The starting design is a 122-residue nanobody against a YCII-related domain-containing protein from Saccharomonospora. All structures and binding effects here are computed predictions; none comes from an experiment.

Target: MYVVLLTYTAPLQEIDYALPDHVEWLAKQYEHEYLLASGRREAHLGEVLLARPMPRGKLDAVLASDPLALANLAHHEVIDFVVTRTAAQLRELNESITH

Starting nanobody: QVQLVESGGGLVQAGGSLRLSCAASGLKFKILAVGWFRQAPGKEREFVAAITSDGITNYADSVKGRFTISRDNSKNTQYLQMNSLKPEDTAVYYCAASLENSVGYPRYFVYWGQGTQVTVSS

Backbone model:
């Protein structure tokens, strides 16, 4: 499972011009069921994405298609972790019991 | 090709009422929040009201208690009921839509109409 840190690398005014394309890109990822949650970071630093388990190369391809990354307005940092404990309603994400 | 089209603007006497409508077409994704913004001559565009698909509302302090936002999801239409209108409500009113299910992030209103004029005479 992945935590993705999206960090803006340009002034917010430039981010704002690309934001409609980025938000549509996010909507596509939710439709494909690649994302569980996403939101804004404090101090306008960027965003956090919570991605379901998938092959890392697939995640990297998805992130490379982000309009903010394509325009060099942000970059992504990926934290990969194995889910071994969850709240009851998220039990299907527990990788230690699904294999 | 998402289009938002406002209607219902016009001239009204102070203390009067107007109802604005906004119809959406060409939607690729489910609209999760809709809202209204306004811009008076020589001023910046300001937030008026927003409502989520779940019915959560937010209003600017200047319109709270006088304006009511609503939506009909079956028609992809939203409405702004404006009561007790004042001359300072005179502006171009824009409808807007978001792919975020939150009224706390106006920056995520990414679809915009062309606006409808509301003029309140004293």
């Amino acid at each position: 499972m992945y935590v993705v840190l999206l960090t803006y690398t340009a002034p917010l005014q430039e981010i704002d011009y690309a934001l409609p394309d980025h938000v549509e890109w996010l909507a596509k990822q939710y439709e494909h069921e690649y994302l569980l949650a996403s939101g804004r970071r404090e101090a306008h630093l960027g965003e956090v994405l919570l991605a379901r388990p998938m092959p890392r190369g697939k995640l990297d391809a998805v992130l490379a298609s982000d309009p903010l990354a394509l325009a060099n307005l942000a970059h992504h940092e990926v934290i990969d972790f194995v889910v071994t404990r969850t709240a009851a309603q998220l039990r299907e994400l527990n990788e230690s019991i699904t294999h | 090709q998402v289009q938002l089209v406002e209607s219902g603007g016009g001239l009204v006497q102070a203390g009067g009422s107007l109802r604005l409508s906004c119809a959406a077409s060409g939607l690729k994704f489910k609209i999760l929040a809709v809202g209204w913004f306004r811009q008076a001559p020589g001023k910046e565009r300001e937030f008026v009201a927003a409502i989520t698909s779940d019915g959560i509302t937010n209003y600017a302090d200047s319109v709270k208690g006088r304006f009511t936002i609503s939506r009909d999801n079956s028609k992809n239409t939203q409405y702004l009921q404006m009561n007790s209108l004042k001359p300072e409500d005179t502006a171009v009113y824009y409808c807007a839509a978001s792919l975020e299910n939150s009224v706390g992030y106006p920056r995520y209103f990414v679809y915009w109409g062309q606006g409808t004029q509301v003029t309140v005479s004293s």

Numbering runs sequentially along each chain rather than by an antibody scheme. The nanobody sits against a largely helical face of the target, mostly through CDR3. Its L99 rests on the target's V23 and E24, V110 covers P20 and V23, and Y111 hydrogen-bonds to E24. Binder Y108 lies against target L19, V23 and R40 and hydrogen-bonds to E47. Binder Y105 also leans on R40, a strand residue, while R107 forms a salt bridge with target D16. From CDR1, F29 lies across the target's E24, A27, K28 and E31.

Each mutant is compared with the template, the best design so far, and every replacement is in the nanobody.

## Mutant 1: R107K

With R107K, predicted binding is greatly reduced. The arginine pairs with the target's D16 and rests on L19, despite the like charge of R40 nearby. Lysine keeps the charge, yet the complex cannot be modelled reliably. Arginine's reach and flat, hydrogen-bonding guanidinium probably matter too.

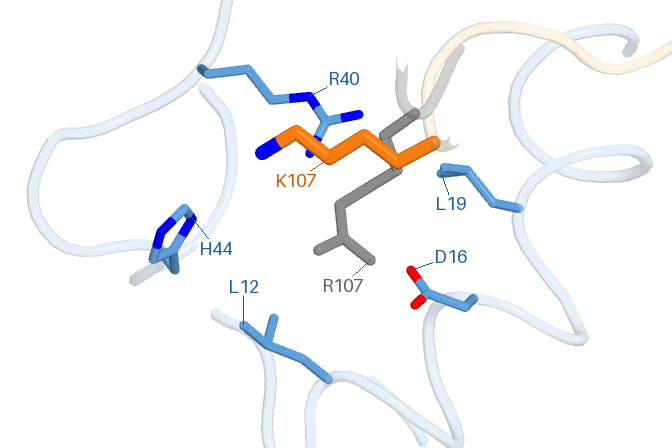
R107K overlaid on the template's pose near target D16, L19 and R40, with the old side chain gray, the new one orange and target residues blue. The close-ups each come from a single predicted structure, whose polar contacts are dashed; the text goes by what most predictions agree on, which may be fewer bonds.

## Mutant 2: S102D

S102D has a positive predicted effect. The CDR3 serine makes no lasting contact, whereas aspartate forms a salt bridge with the target's R40, plausibly offsetting the positive charge gathered there. This becomes the template, in which binder Y105 also reaches target H44 and R107 lies against L12 and D16.

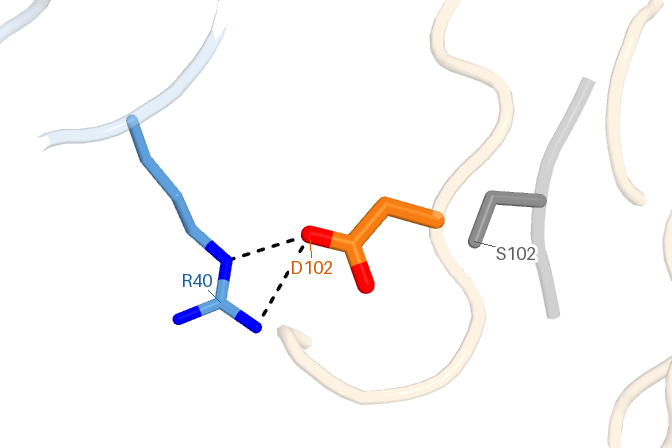
S102D beside target R40.

## Mutant 3: Y105T and R107Q

Combining Y105T with R107Q sharply reduces predicted binding, and no dependable placement emerges. Threonine is probably too short to copy the tyrosine's contact with target R40 and hydrogen bond to H44. Glutamine lacks the charge to pair with target D16. Either loss could be responsible.

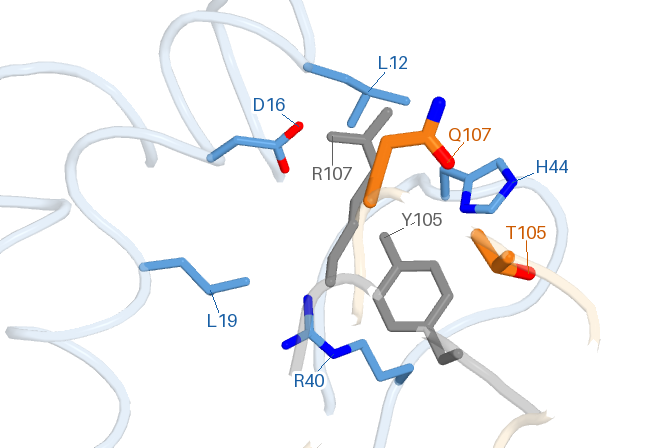
Y105T and R107Q with target L12, D16, R40 and H44.

## Mutant 4: L99W and V110L

For L99W with V110L, the predicted effect is strongly negative. The original CDR3 side chains meet over the target's V23, with the leucine extending to E24 and the valine to P20. Enlarging both may crowd the helix, though the mutant's position is too uncertain to show a clash.

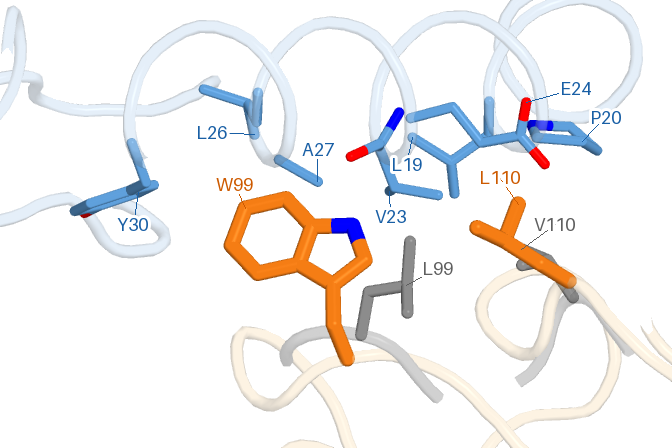
L99W and V110L superimposed on the template's pose near target P20, V23 and E24.

## Mutant 5: R107Y

R107Y leaves predicted binding much reduced, with no trustworthy model of the complex. A ring might cover the target's L12, but it cannot keep the salt bridge to D16. Taken with the lysine result, this suggests that neither bulk nor charge alone stands in for arginine.

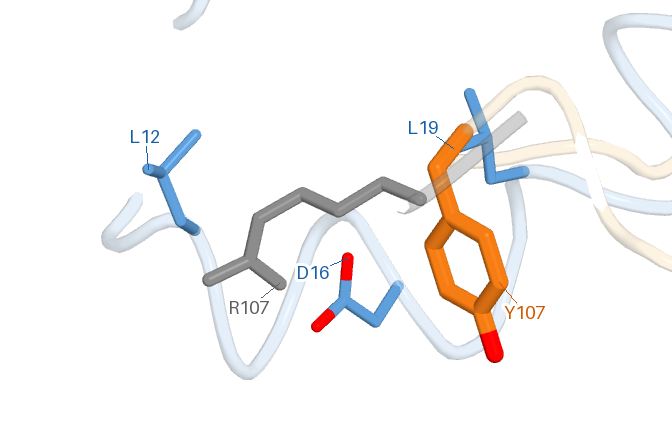
R107Y placed on the template's pose near target L12, D16 and L19.

## Mutant 6: D102Y and Y105L

Predicted binding is heavily reduced by D102Y with Y105L. Both original residues engage the target's R40. The pair removes the acid that bridges to it, along with the tyrosine that lies against it and hydrogen-bonds to H44. With the docking unresolved, their shares cannot be separated.

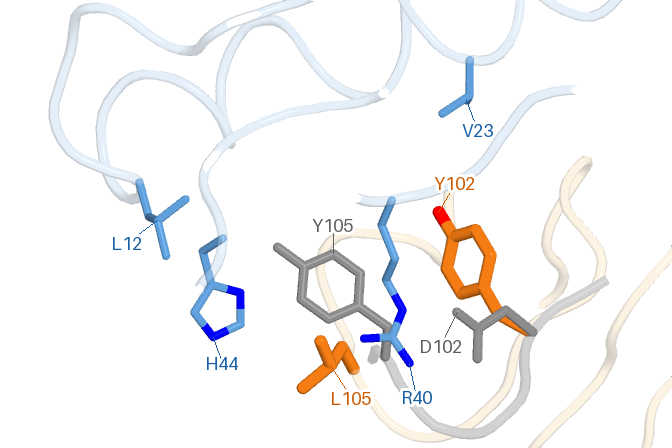
D102Y and Y105L overlaid on the template's pose near target R40 and H44.

## Mutant 7: N101Y and V110L

N101Y with V110L has a large negative predicted effect and no convincing bound arrangement. The CDR3 asparagine has no persistent contact to lose, while the valine sits on target P20 and V23. Leucine branches farther from the backbone and may fit poorly there, but it is again accompanied by another replacement.

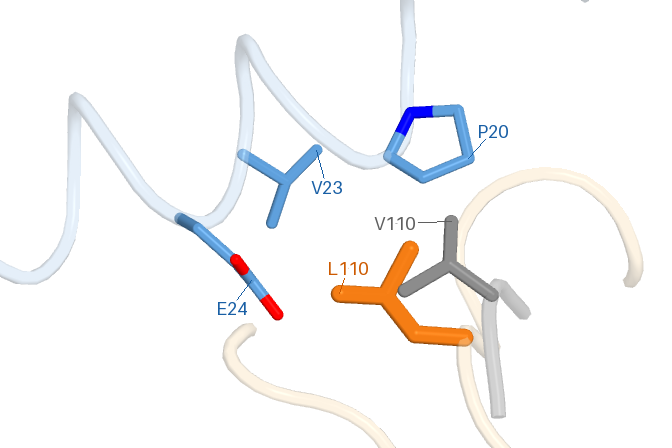
V110L with target P20, V23 and E24.

## Mutant 8: K28T and Y105R

When K28T joins Y105R, predicted binding is severely reduced. The binder's K28, in CDR1, only grazes target E31. Y105R looks the likelier cause, since it swaps a ring for a positive charge beside the target's R40. The mutant is not placed well enough to confirm repulsion.

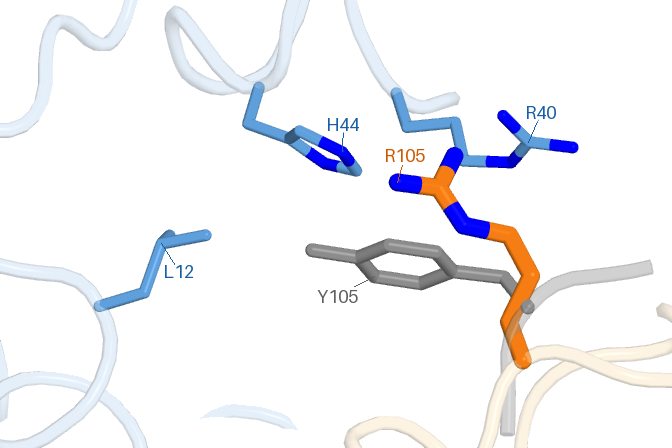
Y105R laid onto the template's pose near target L12, R40 and H44.

## Mutant 9: F29L and R107P

The predicted effect of F29L with R107P is strongly negative, and the binding geometry is left undetermined. Leucine offers less surface than phenylalanine to the target helix from E24 to E31. Proline gives up the salt bridge to target D16 and constrains the CDR3 backbone, so both ends of the interface may suffer.

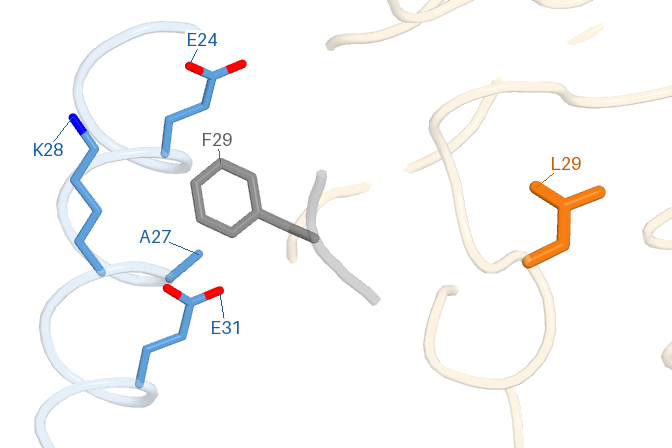
F29L overlaid on the template's pose near target E24, A27, K28 and E31.

## Mutant 10: L99F and Y111H

L99F and Y111H together greatly reduce predicted binding. Phenylalanine puts a rigid ring where leucine fits against target V23 and E24, and histidine may fall short of the tyrosine's hydrogen bond to E24. Without a reliable complex, both explanations remain guesses.

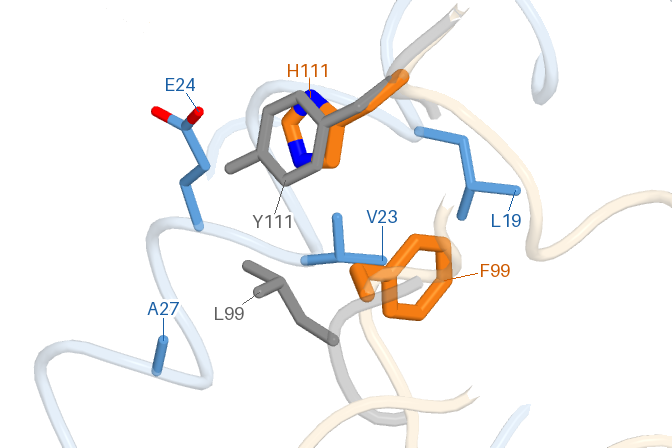
L99F and Y111H superimposed on the template's pose near target V23, E24 and A27.

## Mutant 11: G104L and P106F

With G104L and P106F, predicted binding is improved. Neither original residue holds a contact with the target. The new leucine merely brushes target R40 and the phenylalanine finds no steady partner, so contacts do not explain the gain. Replacing glycine and proline may change the shape CDR3 prefers. Both carry forward into the template.

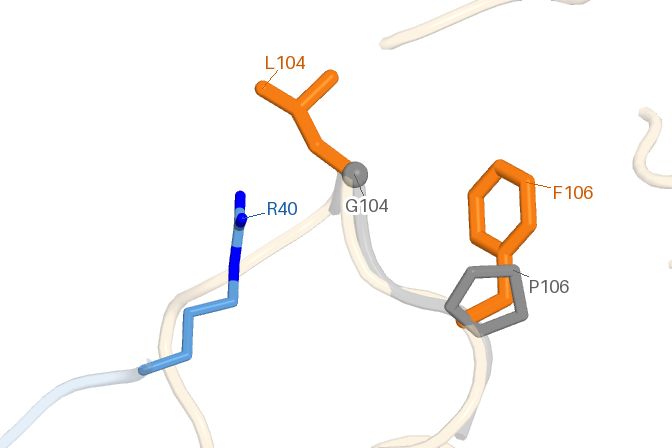
G104L and P106F with target R40.

## Mutant 12: L104V and Y105K

L104V with Y105K gives a large reduction in predicted binding and no settled position on the target. Valine shortens a side chain that has only glancing contact with target R40. Lysine, more suspiciously, brings a like charge toward R40 and removes the tyrosine that contacts both R40 and H44.

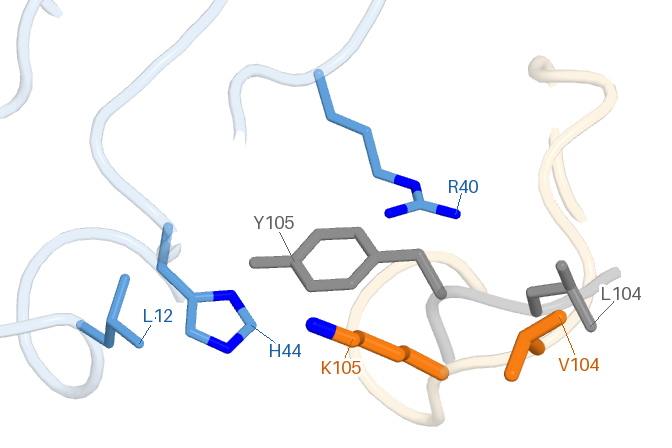
L104V and Y105K placed on the template's pose near target L12, R40 and H44.

## Mutant 13: F29T and L104A

For F29T with L104A, predicted binding is far reduced, and the complex is poorly defined. Small, polar threonine is unlikely to cover target A27 and the aliphatic stems of E24, K28 and E31 as the ring does. Alanine may also undo whatever leucine contributes to CDR3.

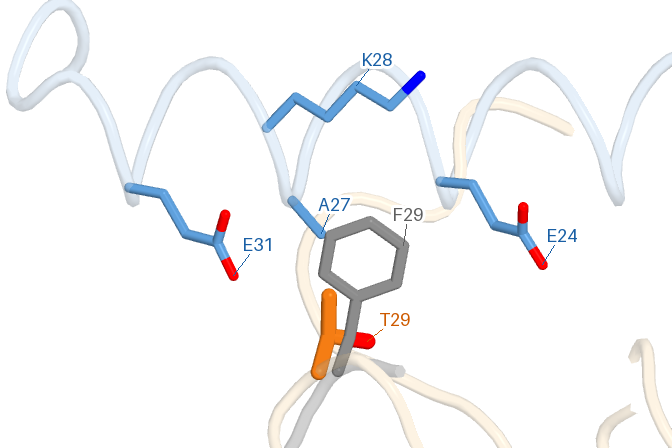
F29T overlaid on the template's pose near target E24, A27, K28 and E31.

## Mutant 14: V110I

V110I leaves predicted binding essentially unchanged. Isoleucine keeps valine's branch next to the backbone and rests on the same target residues, P20 and V23. The extra carbon seems tolerated without adding anything, and the template keeps valine.

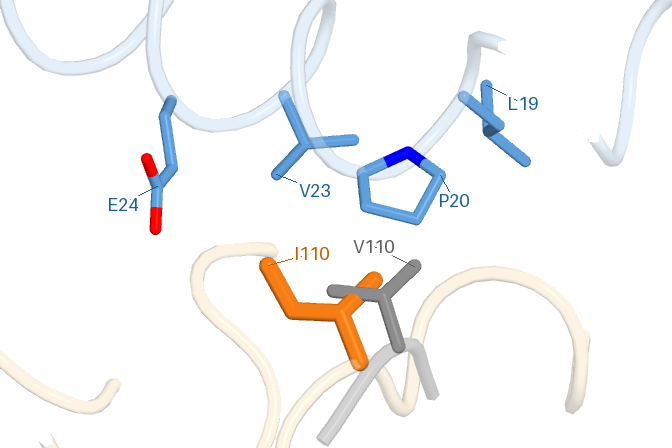
V110I with target L19, P20, V23 and E24.

## Mutant 15: D102N

D102N has a strongly negative predicted effect, with no credible placement. Asparagine is nearly the shape of aspartate but cannot form a salt bridge with the target's R40. Alongside the gain from S102D, this points to the negative charge as the useful feature.

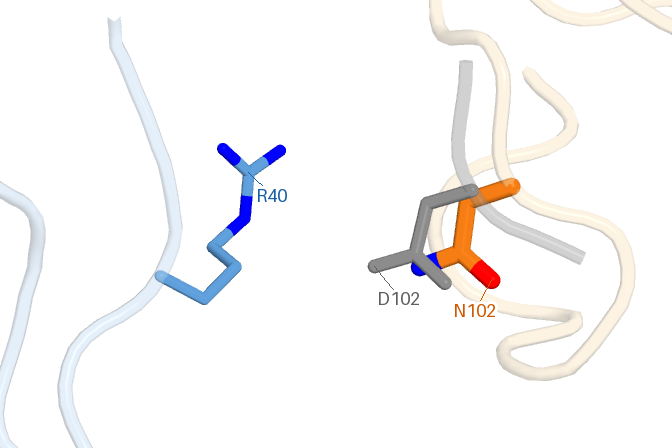
D102N beside target R40.

## Mutant 16: T52S and V110P

Predicted binding is sharply reduced with T52S and V110P, and the model does not settle. T52, in CDR2, has no regular contact with the target. Proline is the likelier culprit, as it could bend CDR3 where valine meets target P20 and V23, though neither replacement is tested alone.

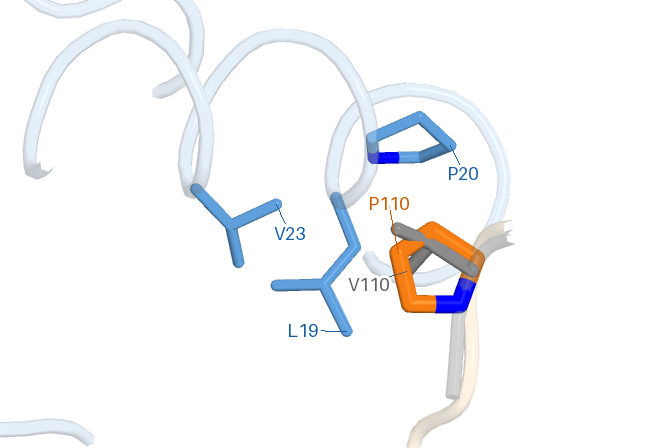
V110P laid onto the template's pose near target L19, P20 and V23.

## Mutant 17: N101Y and V110I

N101Y with V110I improves predicted binding, and both enter the template. Isoleucine again covers target P20 and V23, while the tyrosine, like the asparagine before it, makes no lasting contact. Elsewhere, binder R107 gains contact with target L19 and Y108 with V23, while Y105 loses its contact and hydrogen bond with H44.

Since V110I alone makes no difference, N101Y probably helps by repositioning the loop, perhaps together with isoleucine. That casts more suspicion on V110L in mutant 7, although the template differs.

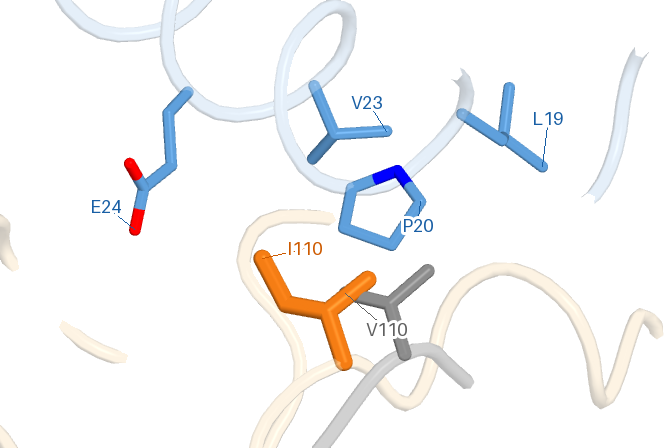
V110I with target L19, P20, V23 and E24.

## Mutant 18: F29L and Y108E

The predicted effect of F29L with Y108E is strongly negative. Glutamate could in principle pair with the target's R40, but it removes a ring that lies against both R40 and nonpolar V23. F29L again trims the contact with the target helix. No reliable complex emerges to tell the effects apart.

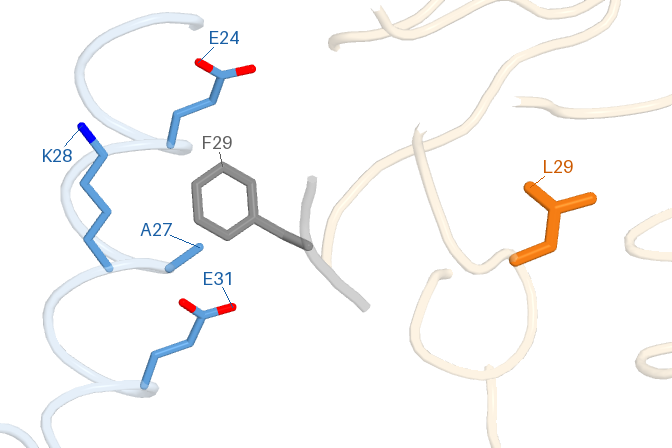
F29L superimposed on the template's pose near target E24, A27, K28 and E31.

## The resulting design

The best design is mutant 17, carrying N101Y, S102D, G104L, P106F and V110I. Its predicted binding is greatly improved over the start, although the interface is modelled with only moderate confidence.

Final nanobody: QVQLVESGGGLVQAGGSLRLSCAASGLKFKILAVGWFRQAPGKEREFVAAITSDGITNYADSVKGRFTISRDNSKNTQYLQMNSLKPEDTAVYYCAASLEYDVLYFRYFIYWGQGTQVTVSS

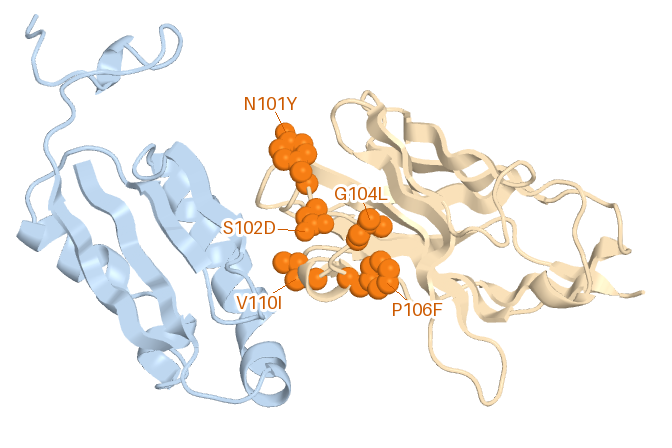
The whole final complex, with the target pale blue, the binder pale orange and side chains that differ from the start as orange spheres.

The predictions favor a binder that answers the target's charges at both D16 and R40. Binder position 107 should be arginine, for which even lysine is a poor substitute, and position 102 should be acidic, with aspartate preferred over serine or asparagine. Binder Y105 and Y108 lay rings against target R40, whereas the hydrogen bond to H44 appears dispensable.

Along the target's helix, the favored side chains are leucine at binder position 99 and valine or isoleucine at 110, over P20, V23 and E24, with F29 across A27 and its neighbors. The binder's Y111 and K28 meet target E24 through a hydrogen bond and a salt bridge, respectively.

The predictions discourage rings at 99, leucine or proline at 110, smaller residues at 29, loss of the tyrosines, and positive charge at 105, though all that evidence comes from paired replacements. They leave more room at CDR3 positions with little direct contact, where Y101, L104 and F106 accompany the predicted gains, possibly by shaping the loop.